User: The target is a 3'-5' exonuclease from fireflies (Lampyridae), and the binder is a nanobody.

Target: MEKMKLRSSGPLEPKKIKKEVVDVKTLPFLKYRGKVEYYNNSIDCAISCDKLLQLANKTSEDFVLGFDMEWPFSFQTGSGKTALIQIAPNLNTCYLYHVSTLTKIPVVLYELLSHSKVKIVGVNIKNDIHKLSRDFPGIDSLRIVNNCIDLRPMARSAEQALSSYSMEKLVNHFLNMQINKSKNVRNSKWDVVPLSKEQIEYAATDAYASLKLYLHLKDLQVDVKDEFIN

Starting nanobody: QVQLQESGGGLVQAGGSLRLSCAASGSIFDDNTMGWYRQAPGKQRELVAAIYRSGYKRYANSVKGRFTISRDNAANTVYLQMNSLKPEDTAVYYCNVRVFYSSIDSYEYWGQGTQVTVSS

Structure prediction before any mutation:
């Protein structure tokens, strides 16, 4: 007696598929070309964050910020204290808060990140928030973690077949661009004031990319909401 | 403010082809999505195809392999090449542009529509 039902047999001859040939090395580099507002002291950071907080207070919609952080690293001492916080509130403006010399994060920055209307978006972003809370006093990471949007689940919902969901792969697949991951800049001294031109461009591009990916992925969801009827 | 001008609709026999065009005038932020929707009599509007500034494309399953969306970013113009047309493709086709500056500052624009009629 062999009873075995299994009928997942597809066609014996699979349908021929035209493979789309995409060589990542031929893609243009994603570079942020908008306005950068670079601040390296507590007062200027606080004034800047207050403008964003006022927008958050006025909106009826979620105010989503592209977010990233930088810190120095050495093999002897490991990861250093958070040196830079990057915020992109729109695709034309990026704020760089160079906090390496501060003993406290400005209260307004904490209020912005924990605001009920604010979301912050990036790849693996909750780990960054936990590091921020370890590096500076007075930050309750639990208040901010609920505001985090990780791009990876969003991207997985839109495209299940990616080999990984790193920022680089997301930019390749969804934006048809490459992102510069120069080890010289990535491993640079982020705590030295002022930042170099290369550091500023690198850091702003990462926060910008996070917001750009979010808006793209959200837009894909809008098409579903406009309702198909067949 | 943005204005959309559609062209290329008309009457065509089954198996034939048409090319729709839609030009966006006015100031458009570079990061936008352009697309085509259609509405047949007695039915709700449905997505036909969308294309992002990056060239990333989406198609409804009913048109995949027959329709091709493309865009000219310098001219802010989107095209829909419709091949192997069927009577069930008969509808009013609407151009759509979505522009996102931020999560709280975004806009959506619709064209007036162009009639496509596919006869047997």
């Amino acid at each position: 007696m062999e009873k075995m039902k299994l009928r997942s047999s597809g066609p014996l001859e699979p349908k021929k598929i035209k493979k789309e040939v995409v060589d990542v090395k031929t893609l243009p580099f994603l570079k942020y070309r908008g306005k950068v507002e670079y601040y390296n002291n507590s007062i200027d950071c606080a004034i800047s964050c207050d403008k964003l907080l006022q927008l958050a207070n006025k909106t009826s919609e979620d105010f989503v910020l592209g977010f990233d952080m930088e810190w120095p690293f050495s093999f002897q001492t490991g990861s250093g204290k958070t040196a830079l916080i990057q915020i992109a509130p729109n695709l034309n403006t990026c704020y760089l808060y160079h906090v390496s010399t501060l003993t406290k994060i400005p209260v307004v920055l904490y209020e912005l990140l924990s605001h009920s209307k604010v979301k912050i978006v990036g790849v693996n972003i909750k780990n960054d928030i936990h590091k921020l809370s370890r590096d500076f006093p007075g930050i309750d990471s639990l208040r901010i973690v609920n505001n985090c949007i990780d791009l990876r689940p969003m991207a997985r919902s839109a495209e299940q077949a990616l080999s990984s969901y790193s920022m680089e792969k997301l930019v390749n697949h969804f934006l048809n661009m490459q992102i510069n991951k120069s080890k010289n800049v990535r491993n640079s001294k982020w705590d030295v004031v002022p930042l170099s031109k290369e550091q500023i461009e690198y850091a702003a591009t990462d926060a910008y990319a996070s917001l750009k990916l979010y808006l793209h992925l959200k837009d894909l969801q809008v098409d579903v909401k406009d309702e198909f009827i067949n | 403010q943005v204005q959309l001008q559609e062209s290329g609709g008309g009457l065509v026999q089954a198996g034939g082809s048409l090319r729709l065009s839609c030009a966006a005038s006015g100031s458009i932020f570079d990061d936008n999505t352009m697309g085509w929707y259609r509405q047949a009599p007695g039915k709700q509007r449905e997505l036909v195809a969308a294309i992002y500034r990056s060239g990333y494309k989406r198609y409804a399953n009913s048109v995949k392999g027959r329709f091709t969306i493309s865009r000219d970013n310098a001219a802010n113009t989107v095209y829909l090449q419709m091949n192997s047309l069927k009577p069930e493709d008969t509808a009013v086709y609407y151009c759509n542009v979505r522009v996102f500056y931020s999560s709280i500052d975004s806009y959506e624009y619709w064209g007036q529509g162009t009639q496509v009629t596919v006869s047997s």

Where do they meet?

Expert: The site spans target helices bearing Phe174, Lys212, His216 and Asp219, a strand containing Val64, and loops around Glu61 and Leu91. Numbering is sequential along each chain, not an antibody scheme. All structures and outcomes here are predictions, which real binding may not follow.

User: Binder Tyr52 rests against target His216, Asp219 and Leu220, and binder Ile104 against Glu61 and Phe63. Would you expect Y52K/I104F to help?

Expert: No, it should hinder engagement greatly. Lys52 pairs with target Asp219 but loses Leu220, while Phe104 keeps the same neighbours. Losing the tyrosine ring may matter, though neither swap is isolated.

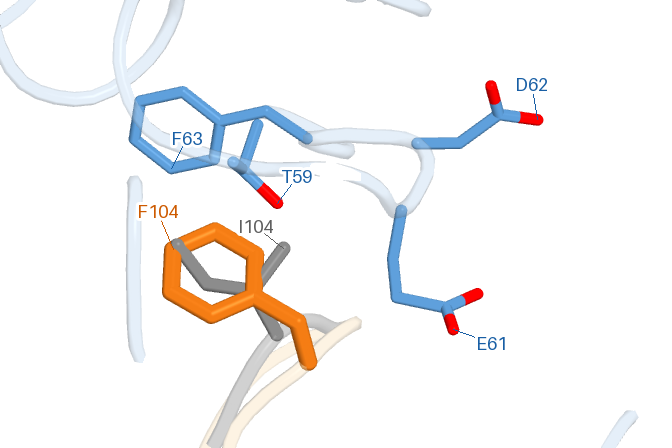
I104F near target Glu61 and Phe63, with the old side chain gray, the new orange and target residues blue. These views use one predicted model apiece and draw its polar contacts as dashes; the description keeps to bonds found in a majority of the models.

User: Binder Phe29 grazes target Asn92, and binder Ser103 hydrogen-bonds to the Asp62 and Val64 backbone. How would F29T/S103V change the interaction?

Expert: It is predicted to weaken it. Thr29 has no stable contact, and Val103 touches target Val64 and Tyr214 but lacks the hydroxyl for those bonds, a plausible cost.

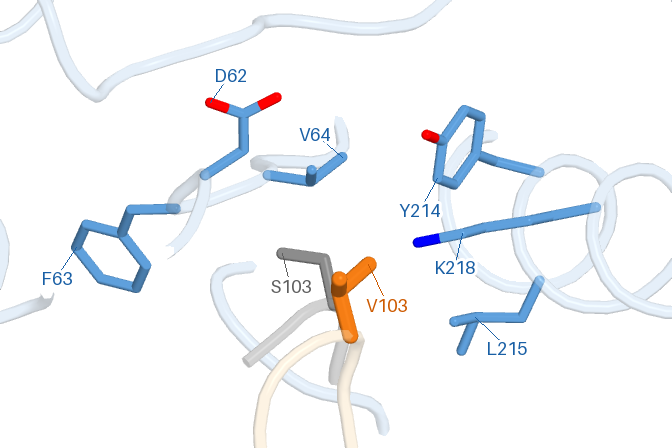
S103V near target Asp62, Val64 and Tyr214.

User: Binder Arg98 salt-bridges target Asp219 and Asp223, and binder Ser102 touches Asn90. Where does R98W/S102W land relative to the best design so far?

Expert: Far below it, with no reliable predicted pose. Lost charge or added bulk could be responsible.

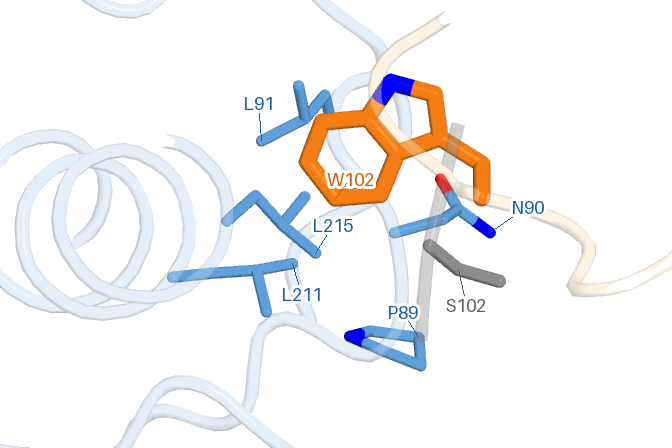
S102W overlaid on the earlier pose, near target Asn90 and Leu91.

User: Binder Phe100 lies against target Asp219, and binder Ile104 against Glu61 and Phe63. Should F100E/I104M help?

Expert: No, it should hurt badly, and the binder's placement becomes uncertain. Glutamate may repel target Asp219, though methionine could contribute.

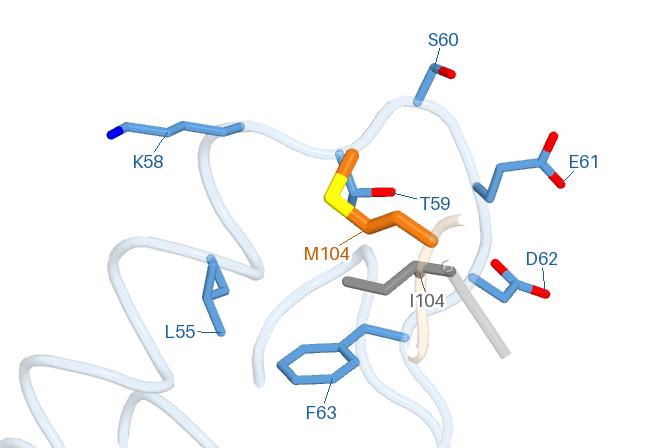
I104M overlaid on the earlier pose, near target Glu61 and Phe63.

User: Binder Ser102 meets target Asn90, and binder Ser103 bonds to Asp62 and Val64. What would S102T/S103M do to the interaction?

Expert: It is expected to weaken it sharply. No dependable pose emerges, perhaps because larger side chains crowd this stretch of CDR3.

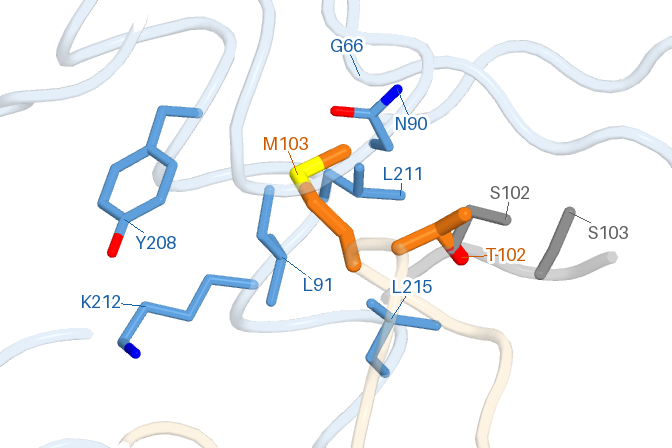
S102T/S103M overlaid on the earlier pose, near target Asn90, Leu211 and Leu215.

User: Binder Asp31 touches target Leu91 and salt-bridges Lys212, while binder Ser106 has no lasting contact. Where does D31H/S106I land?

Expert: Above the starting design in the predictions, so both swaps carry forward. His31 keeps target Leu91 and both rests against and hydrogen-bonds to Lys212, while binder Tyr52 gains a hydrogen bond to Asp219. Ile106 stays off the target, suggesting the histidine ring's fit matters, but this step cannot separate the swaps.

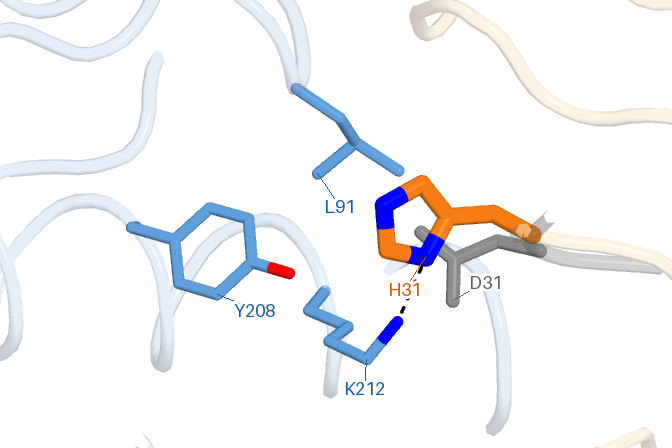
D31H near target Leu91, Tyr208 and Lys212.

User: Binder Thr33 now brushes target Asp219, and binder Ser102 contacts Asn90. Would you expect T33R/S102V to help?

Expert: No, it should hinder engagement severely. Arg33 salt-bridges target Asp223, but Val102 only skims Asn90, and binder Tyr101 loses its backbone bond to Leu91. The shifted pose apparently costs more than it gains.

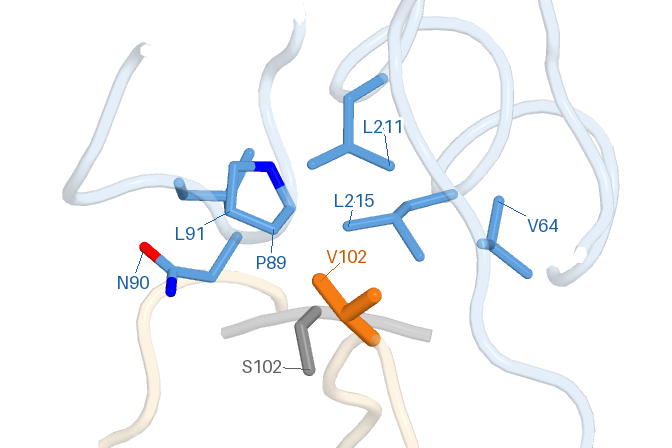
S102V near target Asn90 and Leu91.

User: Binder Tyr52 contacts target His216, Asp219 and Leu220, and binder Tyr56 contacts His173, Phe174, His216 and Leu220. How would Y52H/Y56G change things?

Expert: Predicted binding becomes much weaker. His52 retains only target His216, and Gly56 holds nothing steadily. The two broad rings probably supply important packing across these helices.

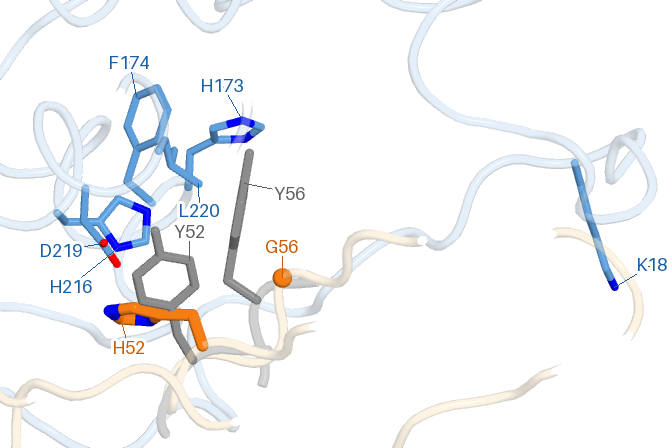
Y52H/Y56G near target Phe174, His216 and Leu220.

User: Binder Arg98 pairs with target Asp219 and Asp223, while binder Asp105 has no regular partner. Where does R98K/D105E land against the best design so far?

Expert: Above it, as modelled, and both swaps stay. The pose shifts, Lys98 bridges only target Asp219, and Glu105 remains unengaged. These contacts don't explain the gain.

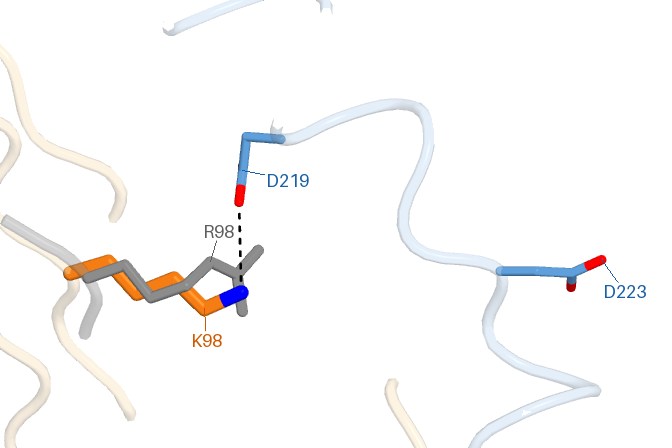
R98K near target Asp219 and Asp223.

User: Binder Ser54 touches target Leu175 and makes a backbone hydrogen bond to Asn176; binder Phe100 lies against Asp219. Should S54T/F100D help?

Expert: No, it should be far worse. Thr54 merely grazes target His216 and Leu220, Asp100 sits near Asp219, and binder His31 loses Lys212. Repulsion between the aspartates is plausible, echoing F100E, though both acidic swaps have companions.

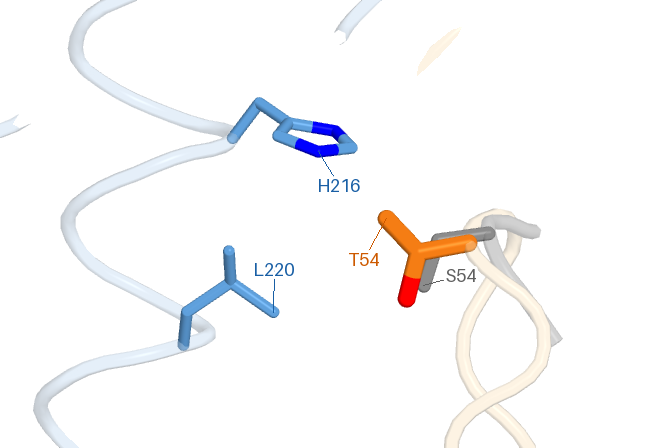
S54T near target His216 and Leu220, with the old binder overlaid on the new pose.

User: Binder Ser103 bonds to the target backbone at Asp62 and Val64. How would S103R alone change the interaction?

Expert: It is predicted to weaken it drastically, leaving no trustworthy pose. Together with the valine and methionine variants, this suggests the position needs a small hydrogen-bonding side chain.

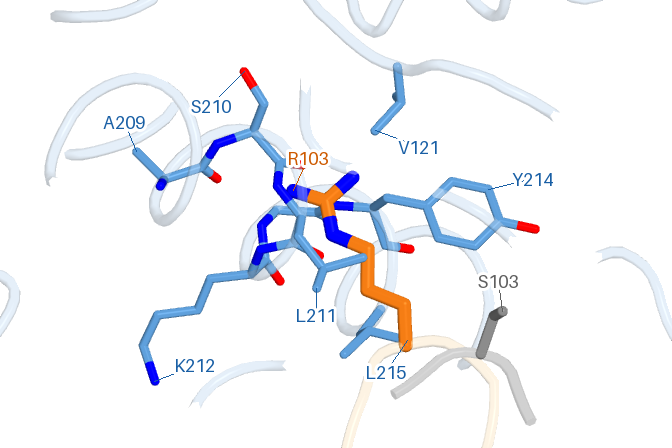
S103R overlaid on the earlier pose, near target Leu211, Tyr214 and Leu215.

User: Binder Arg53 makes no consistent target contact. Where does R53D land?

Expert: Above the best design so far in the predictions, so it is kept. The pose adjusts, Asp53 salt-bridges target Lys212, and binder His31 gains Tyr208, while binder Phe29 leaves Leu91. Reversing the charge likely suits the nearby lysine.

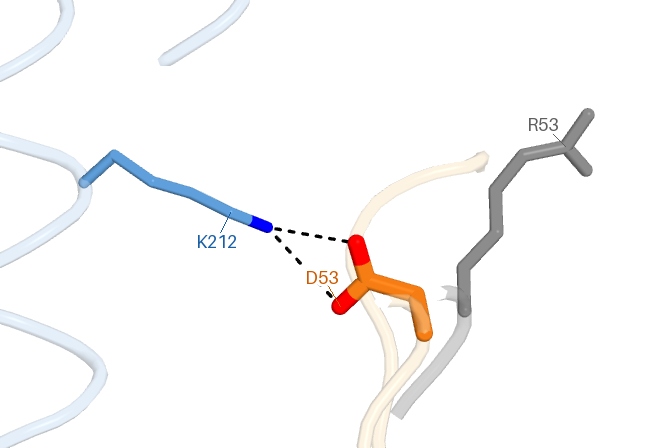
R53D near target Lys212.

User: Binder Phe29 rests on target Asn92. Would you expect F29Y to help?

Expert: No, predicted engagement seems unaffected, so Phe29 stays. Despite a pose shift, Tyr29 touches the same residue, and its hydroxyl apparently adds little.

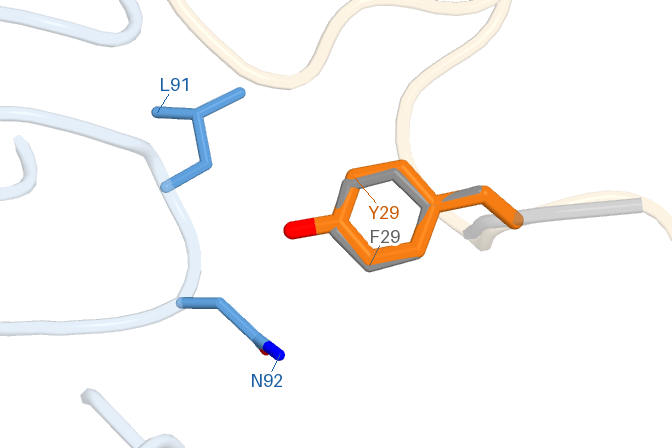
F29Y near target Leu91 and Asn92.

User: Binder Tyr101 shares a backbone-to-backbone hydrogen bond with target Leu91. How would Y101F change the interaction?

Expert: It likely wouldn't change it, by the predictions, so Tyr101 stays. Phe101 keeps that bond, which needs no hydroxyl, and adds contacts with target Asn90 and Asn92 without evident benefit.

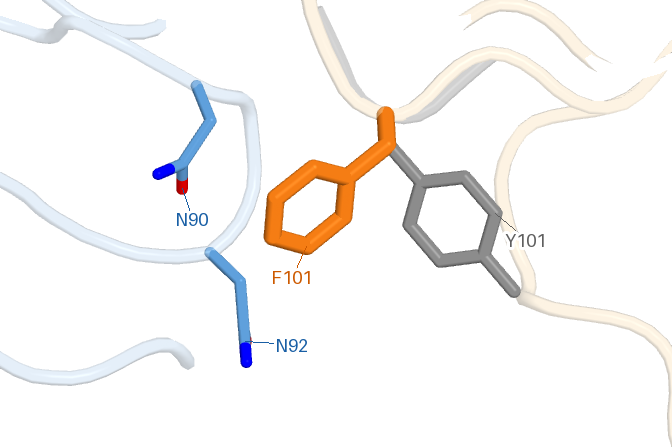
Y101F near target Asn90 and Asn92.

User: Which design is best overall?

Expert: The one carrying D31H/R53D/R98K/D105E/S106I, predicted to be far better than the start, with a confidently modelled interface.

Its sequence: QVQLQESGGGLVQAGGSLRLSCAASGSIFDHNTMGWYRQAPGKQRELVAAIYDSGYKRYANSVKGRFTISRDNAANTVYLQMNSLKPEDTAVYYCNVKVFYSSIEIYEYWGQGTQVTVSS

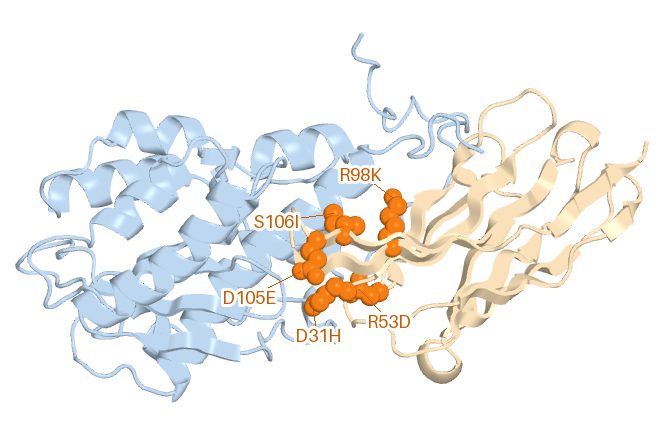
The final complex, with the target pale blue, the binder pale orange and the changed side chains as orange spheres.

User: What does this target want from a binder?

Expert: The predictions favor complementary partners for two charged target residues. Lys212 takes an acid at binder position 53 and a hydrogen bond from His31, while Asp219 pairs with the binder's positive Lys98 and Arg58.

They also favor aromatic rings against the helices, supplied by binder Tyr52, Tyr56 and Phe100, although that evidence comes from paired swaps. In CDR3, they favor small, polar Ser103 for bonding to the target backbone, probably a small residue at 102, and an intact backbone bond from position 101 to target Leu91. Either phenylalanine or tyrosine serves at binder positions 29 and 101.

They argue against acids at binder position 100, larger side chains at 102 or 103, and giving up the tyrosines at 52 and 56.